Side-chain swaps in a nanobody against ribosomal RNA large subunit methyltransferase E

The target was archaeal ribosomal RNA large subunit methyltransferase E.

Target sequence: MRKDFYFKKAKSQGYLARSIYKLFEVNKKYKLISPNSKVLDLGCSPGSWVQACLELNVKEIVGVDINEVKIEDKRFKFIKKDINKLDTKKLGKFDVVLSDLAPSTSGNKDLDVDRSINLSYTALKIAKKTLKPNGNFLVKVFQGSEFEELLKEIKKYFQFTKSYKPKSTRKSSKEIYIIAIKYIK

Starting nanobody, the first template: EVQLVESGGGLVQPGGSLTLSCAASGSTSRIFIMAWYRQAPGKKRELVAGISRYGGTEYMDSVKGRFTISRDNAKNSVYLQMNSLRAEDTAVYYCAAAELLPGSGGDIRDYWGQGTLVTVSS

Here is the predicted structure of the unmutated complex.
């Protein structure tokens, strides 16, 4: 077999590899997650971003999801709970908050975009209560008419905020990320 | 500086089984994911199954329930148990591995085996 230059670009078609590579791509560019950092991962199931963070040598990662995650590592702590019912007072503070939340598919694209936006506001609310000063926030959202309002709201709380669509994202996907750096408490 | 050696391919009847093996050698301590890809003639290469060093697995839809990926971390080896084989499973199967480059924050280096042919035919 001849060398395939594009394999180095993570042309995976599977959920596990694609999701891991998306976070690596974002982190290479924006350095959101450093070794020895404490990370909160909202919507962590099935565990792709947990595995990516572990490979990046984080100190601790706390994952929250209603669905089980089958990853065993001393640095990973799992909370099985709906993020809307999460008691943030028990969590302590984090260097990075990640949100890879997606609504359940309804068959209605406009409803799914609205649900994605609402989940992103919930993630921001949690991030504001759990981020250390200068902490970083990353949220996945489905791009729609309310995207610019969400971006403006996040921008109020961080020194640098930008939208980013990873190269490993399918071109037909409405998926986009908001990168928010250095939380202003 | 990682080499991947595949084995276990061959000719098999529909409904039959094969086990593919891939052994990694060299500087393997930073390999975090190993996977099997396949490519049928005239088709694009596709991921069949992947497994991380943390135990996460993934399968393409058409092989779920028929194929099982596993790994032996001590031997730096990955295995693909293929059951209930069908004609559409005929392809060259490639082992792949990935490492995160130290200090890069996100740079990945990929490694590929040379492939092993699986033919499902009566």
């Amino acid at each position: 077999m001849r060398k395939d230059f594009y394999f180095k670009k993570a042309k995976s078609q599977g959920y596990l590899a694609r999701s891991i590579y998306k976070l690596f791509e974002v982190n290479k560019k924006y350095k959101l997650i450093s070794p020895n950092s404490k990370v909160l991962d909202l919507g962590c199931s099935p565990g792709s971003w947990v595995q990516a963070c572990l490979e990046l040598n984080v100190k601790e990662i706390v994952g929250v999801d209603i669905n089980e995650v089958k990853i065993e590592d001393k640095r990973f702590k799992f909370i099985k709970k709906d993020i809307n019912k999460l008691d943030t007072k028990k969590l302590g503070k984090f260097d990075v908050v990640l949100s890879d939340l997606a609504p359940s598919t309804s068959g209605n694209k406009d409803l799914d975009v609205d649900r994605s936006i609402n989940l992103s506001y919930t993630a921001l609310k949690i991030a504001k209560k759990t981020l250390k000063p200068n902490g970083n926030f990353l949220v996945k959202v489905f791009q729609g008419s309310e995207f610019e309002e969400l971006l403006k709201e996040i921008k109020k709380y961080f020194q640098f905020t930008k939208s980013y669509k990873p190269k490993s994202t399918r071109k037909s996907s409405k998926e986009i990320y908001i990168i928010a750096i250095k939380y202003i408490k | 500086e990682v080499q991947l050696v595949e084995s276990g391919g061959g000719l098999v009847q529909p409904g039959g089984s094969l086990t593919l093996s891939c052994a990694a050698s060299g500087s393997t301590s930073r390999i975090f994911i190993m996977a099997w890809y396949r490519q049928a003639p005239g088709k694009k290469r596709e991921l069949v199954a992947g497994i991380s060093r943390y135990g996460g697995t993934e399968y393409m839809d058409s092989v779920k329930g028929r194929f099982t990926i596993s790994r032996d971390n001590a031997k730096n080896s990955v295995y693909l148990q293929m059951n209930s084989l069908r004609a559409e499973d005929t392809a060259v199967y490639y082992c792949a591995a990935a490492e995160l480059l130290p200090g890069s924050g996100g740079d990945i280096r990929d490694y590929w085996g040379q492939g092993t042919l699986v033919t499902v035919s009566s």

All structures and binding effects described here were predicted by computer, not measured.

Round 1. The swaps E58L and I108K were made together. Binder E58, in CDR2, had rested against target G14, Y15 and L16, hydrogen bonding to the backbone of the latter two, while I108 in CDR3 lay against target Y21 and F24. Predicted affinity fell sharply, and the template was kept. No reliable binding mode emerged, but leucine cannot make those side-chain hydrogen bonds, and charged lysine probably suited the aromatic patch poorly.

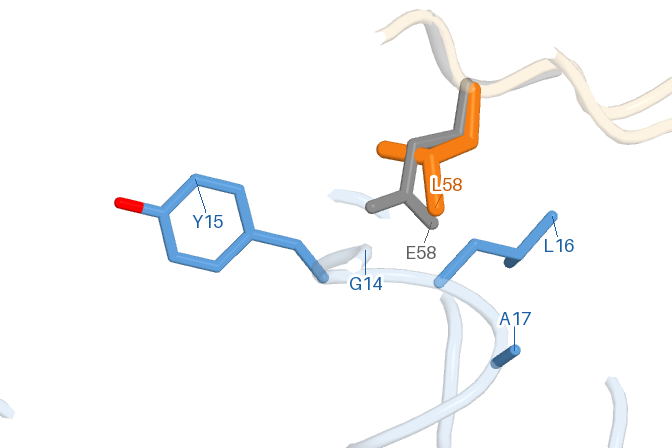
E58L overlaid on the template's pose near target G14, Y15, L16 and A17, with the old side chain gray, the new one orange and target residues blue. Dashes in these pictures mark polar contacts in a single prediction; the description keeps to bonds found in a majority of the models.

Round 2. T57H changed a CDR2 residue that had no consistent contact with the target. The swap was predicted to impair binding and was dropped. Histidine grazed target L16, and binder I33 gained contact with target A17, neither of which explained the decline.

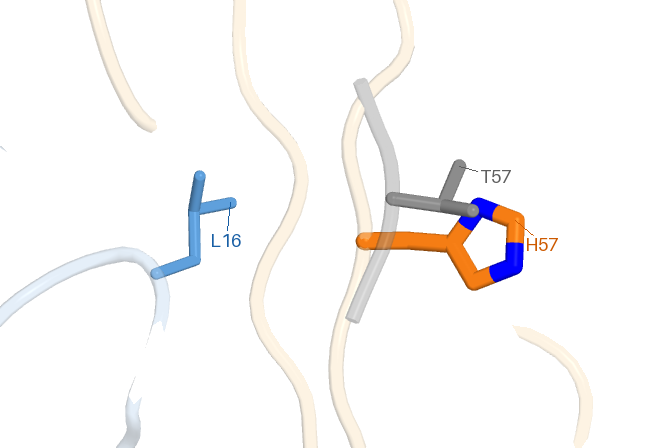
T57H beside target L16.

Round 3. L100Q and G105V both altered CDR3, where L100 had nestled against target F24, E55 and L56, and the G105 backbone had hydrogen bonded to target N27. Predicted binding was greatly reduced, so neither was kept. The complex could not be modelled with confidence. Polar glutamine may have weakened the hydrophobic contact, or branched valine may have strained the loop.

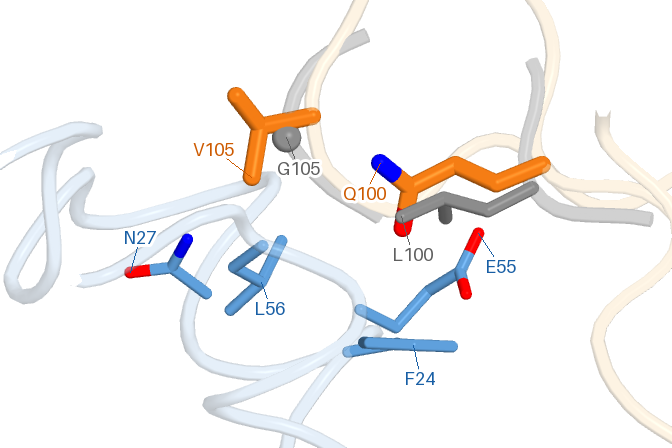
L100Q and G105V with target F24, N27, E55 and L56.

Round 4. R53Y replaced the CDR2 arginine that formed a salt bridge with target E55. Predicted affinity fell, and arginine stayed. Although the variant's placement was uncertain, losing the positive charge opposite the glutamate was a plausible cause.

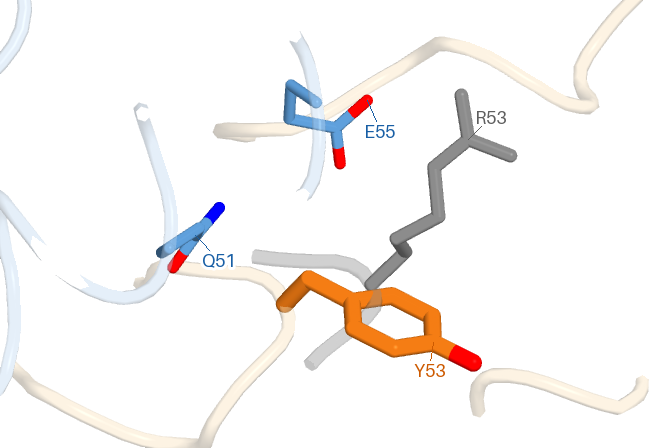
R53Y near target Q51 and E55.

Round 5. F32D was paired with E58T. In CDR1, F32 had leaned on target Y21, F24 and E55, while binder E58 held the backbone of target Y15 and L16. The pair was expected to reduce affinity severely and was discarded. No dependable pose was found. Aspartate would put a negative charge near target E55 in place of an aromatic ring, and threonine may have been too short to reach the target backbone.

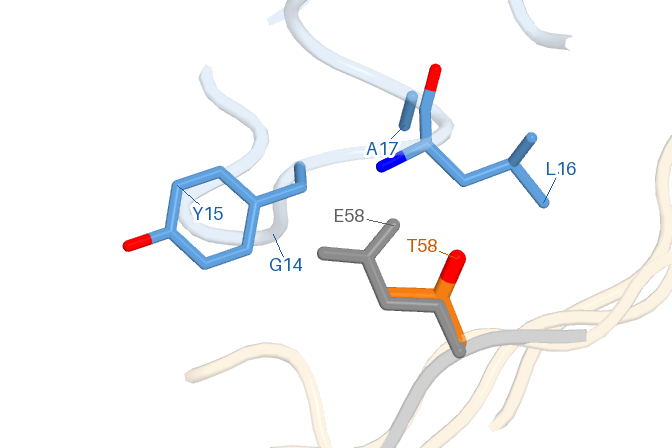
E58T overlaid on the template's pose near target G14, Y15, L16 and A17.

Round 6. R53L and G105S revisited the binder's salt bridge to target E55 and its backbone hydrogen bond to target N27. Predicted affinity dropped steeply, leaving the template as it was. The new contacts could not be established. The result fitted a need for charge at 53, for glycine's flexibility at 105, or for both.

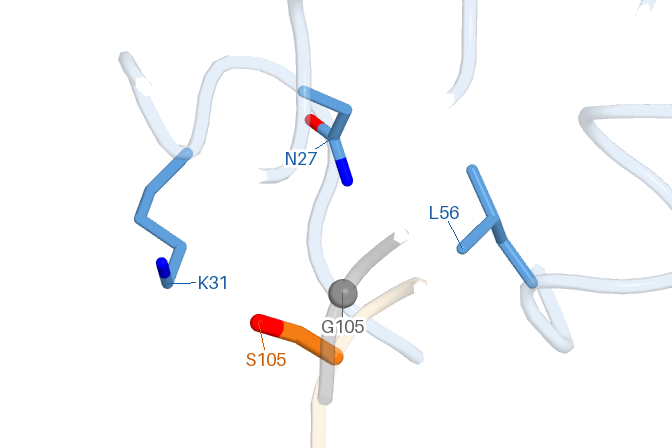
G105S overlaid on the template's pose near target N27, K31 and L56.

Round 7. A98F enlarged a CDR3 residue that had only brushed target Y21. The swap was predicted to improve binding and entered the template. Phenylalanine also made just glancing contact with Y21, but the nanobody shifted and its F32 gained contact with target Q51. The benefit may therefore have been indirect.

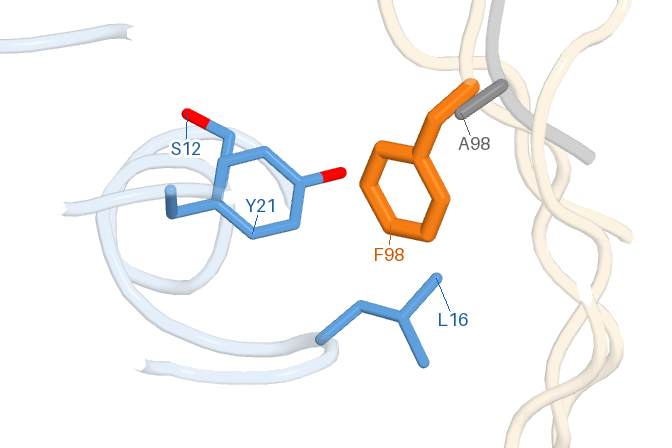
A98F with target S12, L16 and Y21.

Round 8. Y54H and G56M were combined in CDR2. Y54 had lain against target Q51, L54 and E55, hydrogen bonding to the side chain and backbone of E55, while G56 skimmed target Q51 and I71. Predicted binding was reduced, and both swaps were set aside. In a shifted pose, histidine hydrogen bonded to target Q51 and D73 instead of E55, and methionine spread over target L16, G47, S48, Q51 and I71. The added contacts did not account for the outcome, a reminder that touching more of a target need not help.

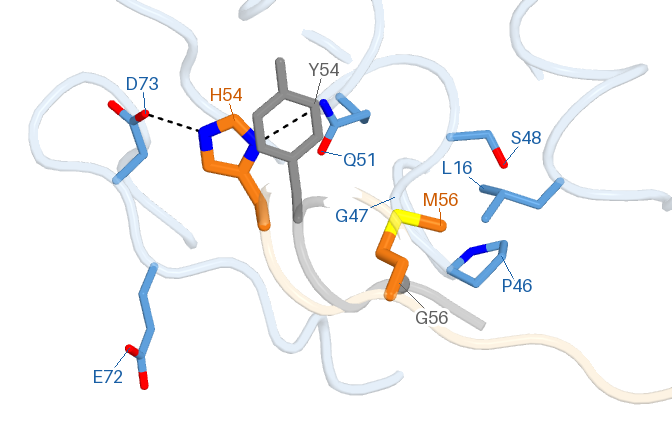
Y54H and G56M among target L16, G47, S48, Q51 and D73.

Round 9. D110T changed a CDR3 aspartate that, in this template, lightly touched target K8. It was predicted to diminish binding greatly and was rejected. Threonine made no lasting contact, and as the pose moved, binder F32 lost target Q51 and binder L100 lost target L56. The aspartate may have supported the loop's shape or attracted the lysine from a distance.

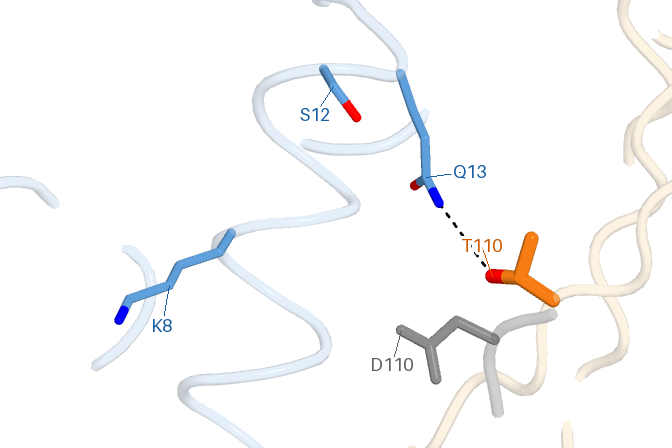
D110T near target K8, S12 and Q13.

Round 10. S104Y placed a large ring in CDR3, where the serine's backbone had hydrogen bonded to target K31. Predicted affinity fell, so serine remained. Tyrosine contacted target N27, K31, I33, S34 and P35, and its backbone bonded to target N27 and K28. However, binder G105 lost its bond to N27 and binder L100 left target L56, suggesting that the ring was accommodated at its neighbours' expense.

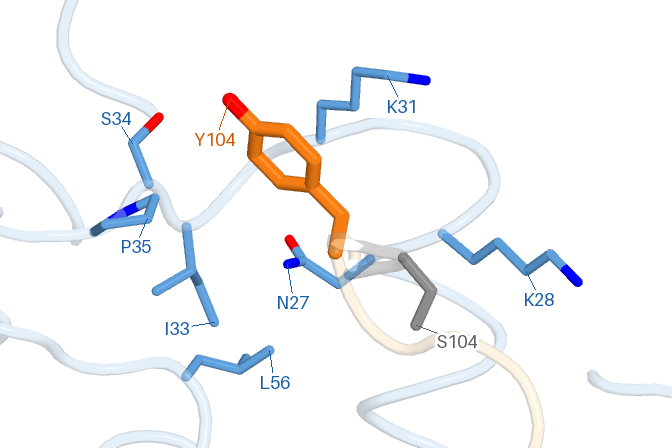
S104Y with target N27, K28, K31, I33, S34 and P35.

Round 11. F32Q was tried alongside S104Y. Binder F32 had pressed against target I20, F24, Q51 and E55, and the S104 backbone had bonded to target K31. Together they were predicted to impair binding severely, and the template stood. Glutamine hydrogen bonded to target Q51 and E55, while tyrosine found no stable partner. Since S104Y alone had cost less, the new polar bonds probably failed to replace phenylalanine's hydrophobic packing.

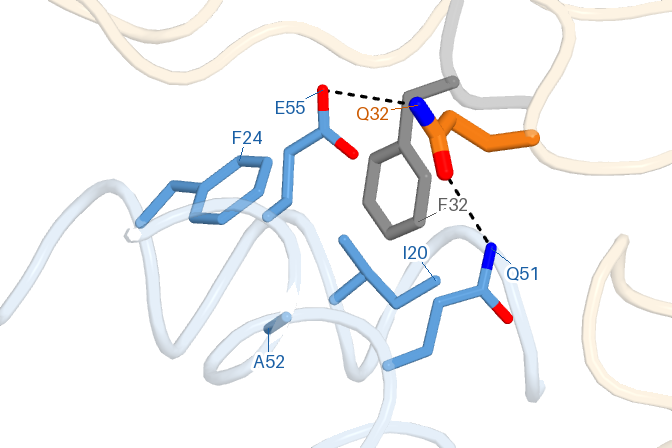
F32Q with target I20, F24, Q51, A52 and E55.

Round 12. Y54I and I108F changed the binder tyrosine that met target Q51, L54 and E55 and the isoleucine that met target Y21 and F24. Predicted binding was much reduced, and neither was retained. Binder I54 touched target G47, Q51 and I71 without hydrogen bonding, and binder F108 kept only Y21. Binder F32 also lost target F24. The missing hydroxyl, poorer coverage of F24, or both could have been responsible.

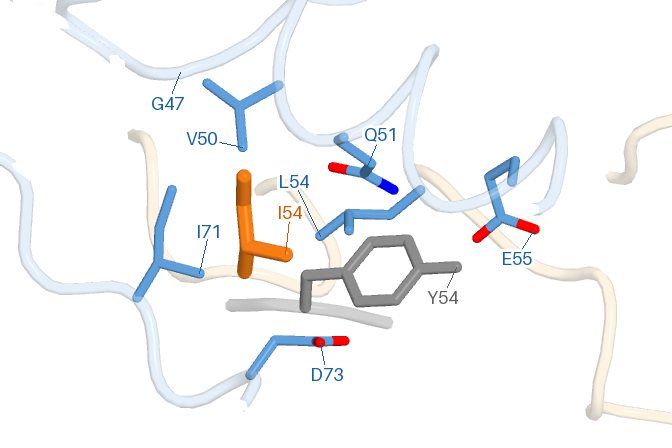
Y54I among target G47, Q51, L54, E55 and I71.

Round 13. S52T and G56Q were made in CDR2, where S52 had hydrogen bonded to target Q51 and G56 had only skimmed target Q51 and I71. Predicted affinity rose, and both joined the template. Threonine kept the hydrogen bond and added packing against target L16 and Q51, while glutamine bonded to Q51 and the backbone of target P46. The pose shifted, bringing binder F32 against target Y21. A fuller polar network around Q51 probably helped, though neither swap was tested alone here.

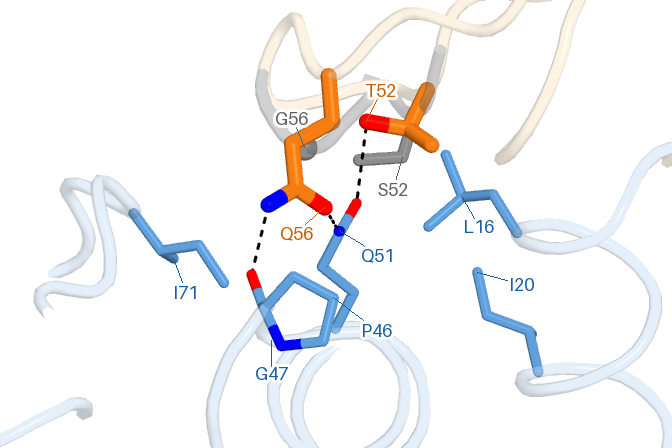
S52T and G56Q with target L16, I20, P46, G47, Q51 and I71.

Round 14. Q56G and F98A restored two starting residues. Binder Q56 had bonded to target P46 and Q51, whereas F98 only grazed target K9, Q13 and Y21. The combination was expected to reduce affinity and was not adopted. Glycine scarcely reached target L16 and K70, alanine brushed Y21, and hydrogen bonds from binder Y54 to target D73 and binder G105 to target K28 disappeared. Losing glutamine's bonds was a plausible cause, although this round could not separate the swaps.

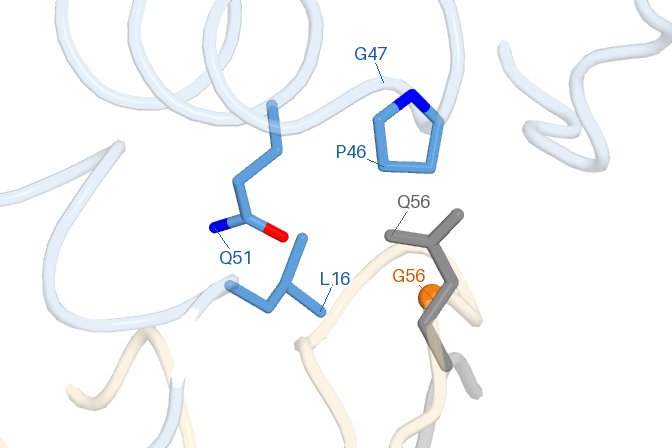
Q56G near target L16, P46, G47 and Q51.

Round 15. F32L was coupled with D107Y. Binder F32 had covered target I20, Y21, F24 and E55, and D107 in CDR3 had formed a salt bridge with target K28. Predicted affinity fell a long way, and both were discarded. Leucine retained I20 and E55 but missed the aromatic residues, while tyrosine merely grazed target Y6. Lost ring packing and lost charge pairing may each have contributed.

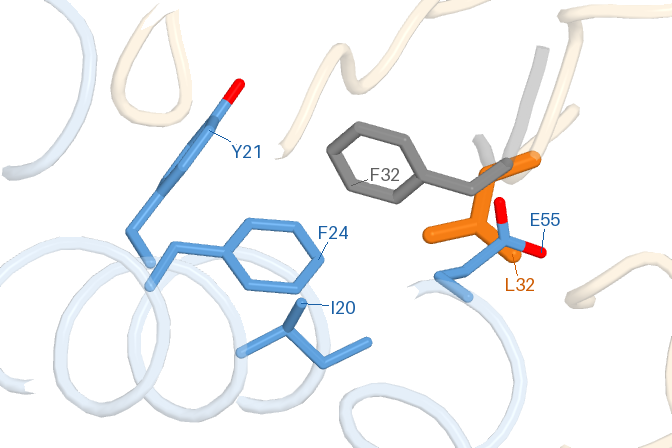
F32L with target I20, Y21, F24 and E55.

Round 16. L100Y replaced the binder leucine seated against target F24, E55 and L56. It was predicted to diminish binding sharply, so leucine stayed. Tyrosine touched the same residues, but binder G105 lost its bond to target N27, and binder Y54 traded its bond with target D73 for one with E55. The larger, more polar side chain probably fitted this site less well.

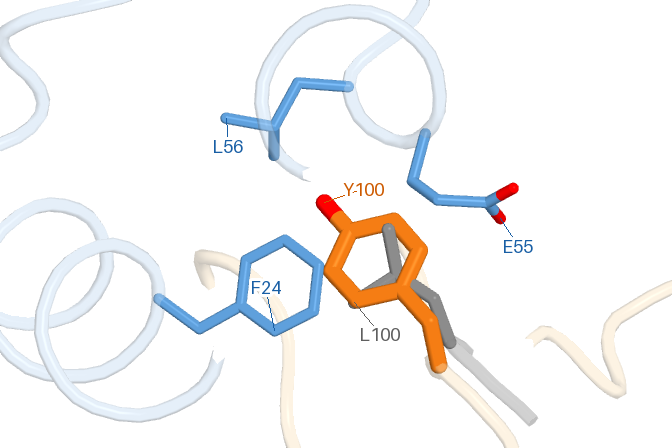
L100Y with target F24, E55 and L56.

Round 17. R30S was combined with F98A. R30 in CDR1 had made faint contact with target E55 and N57, as binder F98 had with target K9, Q13 and Y21. The pair was predicted to boost binding and was carried forward. Serine had no persistent contact and alanine only brushed Y21, so the contacts left the gain unexplained. Phenylalanine at 98 appeared dispensable in this setting, hinting that Q56G had been the costly swap in round 14.

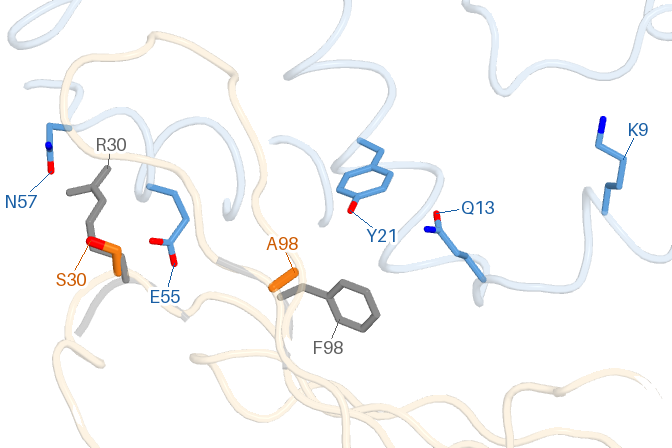
R30S and F98A with target K9, Q13, Y21, E55 and N57.

The variant from round 17 was the best overall. It differed from the start by R30S, S52T and G56Q, with position 98 back at alanine. Its interface was modelled with confidence, and its predicted binding was greatly improved over the start.

Final sequence: EVQLVESGGGLVQPGGSLTLSCAASGSTSSIFIMAWYRQAPGKKRELVAGITRYGQTEYMDSVKGRFTISRDNAKNSVYLQMNSLRAEDTAVYYCAAAELLPGSGGDIRDYWGQGTLVTVSS

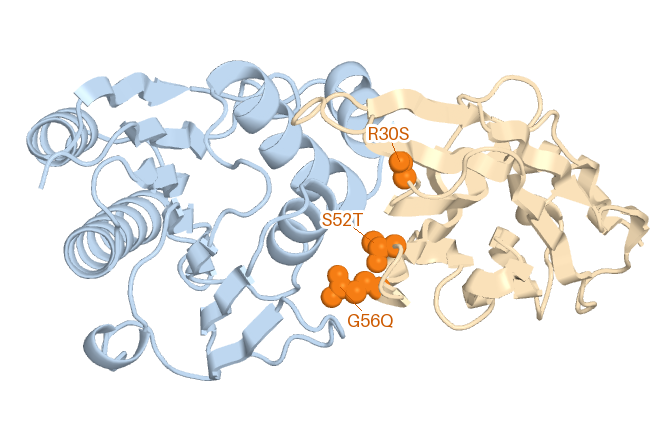
The final complex, with the target pale blue, the binder pale orange and the side chains changed by R30S, S52T and G56Q as orange spheres.

Overall, the predictions favored a binder that covered the target's hydrophobic patch around Y21 and F24 with an aromatic ring at 32 and aliphatic side chains at 100 and 108. They also favored complementary charges, with binder R53 facing target E55 and binder D107 facing target K28. In CDR2, the preferred side chains combined packing with hydrogen bonding: T52 and Q56 at target Q51, Y54 at target D73, and E58 along the backbone of target Y15 and L16. In CDR3, small residues at 104 and 105 appeared to let the backbone bond to target N27, K28 and K31. Several of these preferences rested on paired swaps and were correspondingly less certain.

The predictions argued against putting polar or charged residues on the hydrophobic patch, removing the salt bridges, or adding bulk at binder positions 100, 104 and 105. They also favored keeping binder T57 and D110, even though neither made much direct contact when it was swapped.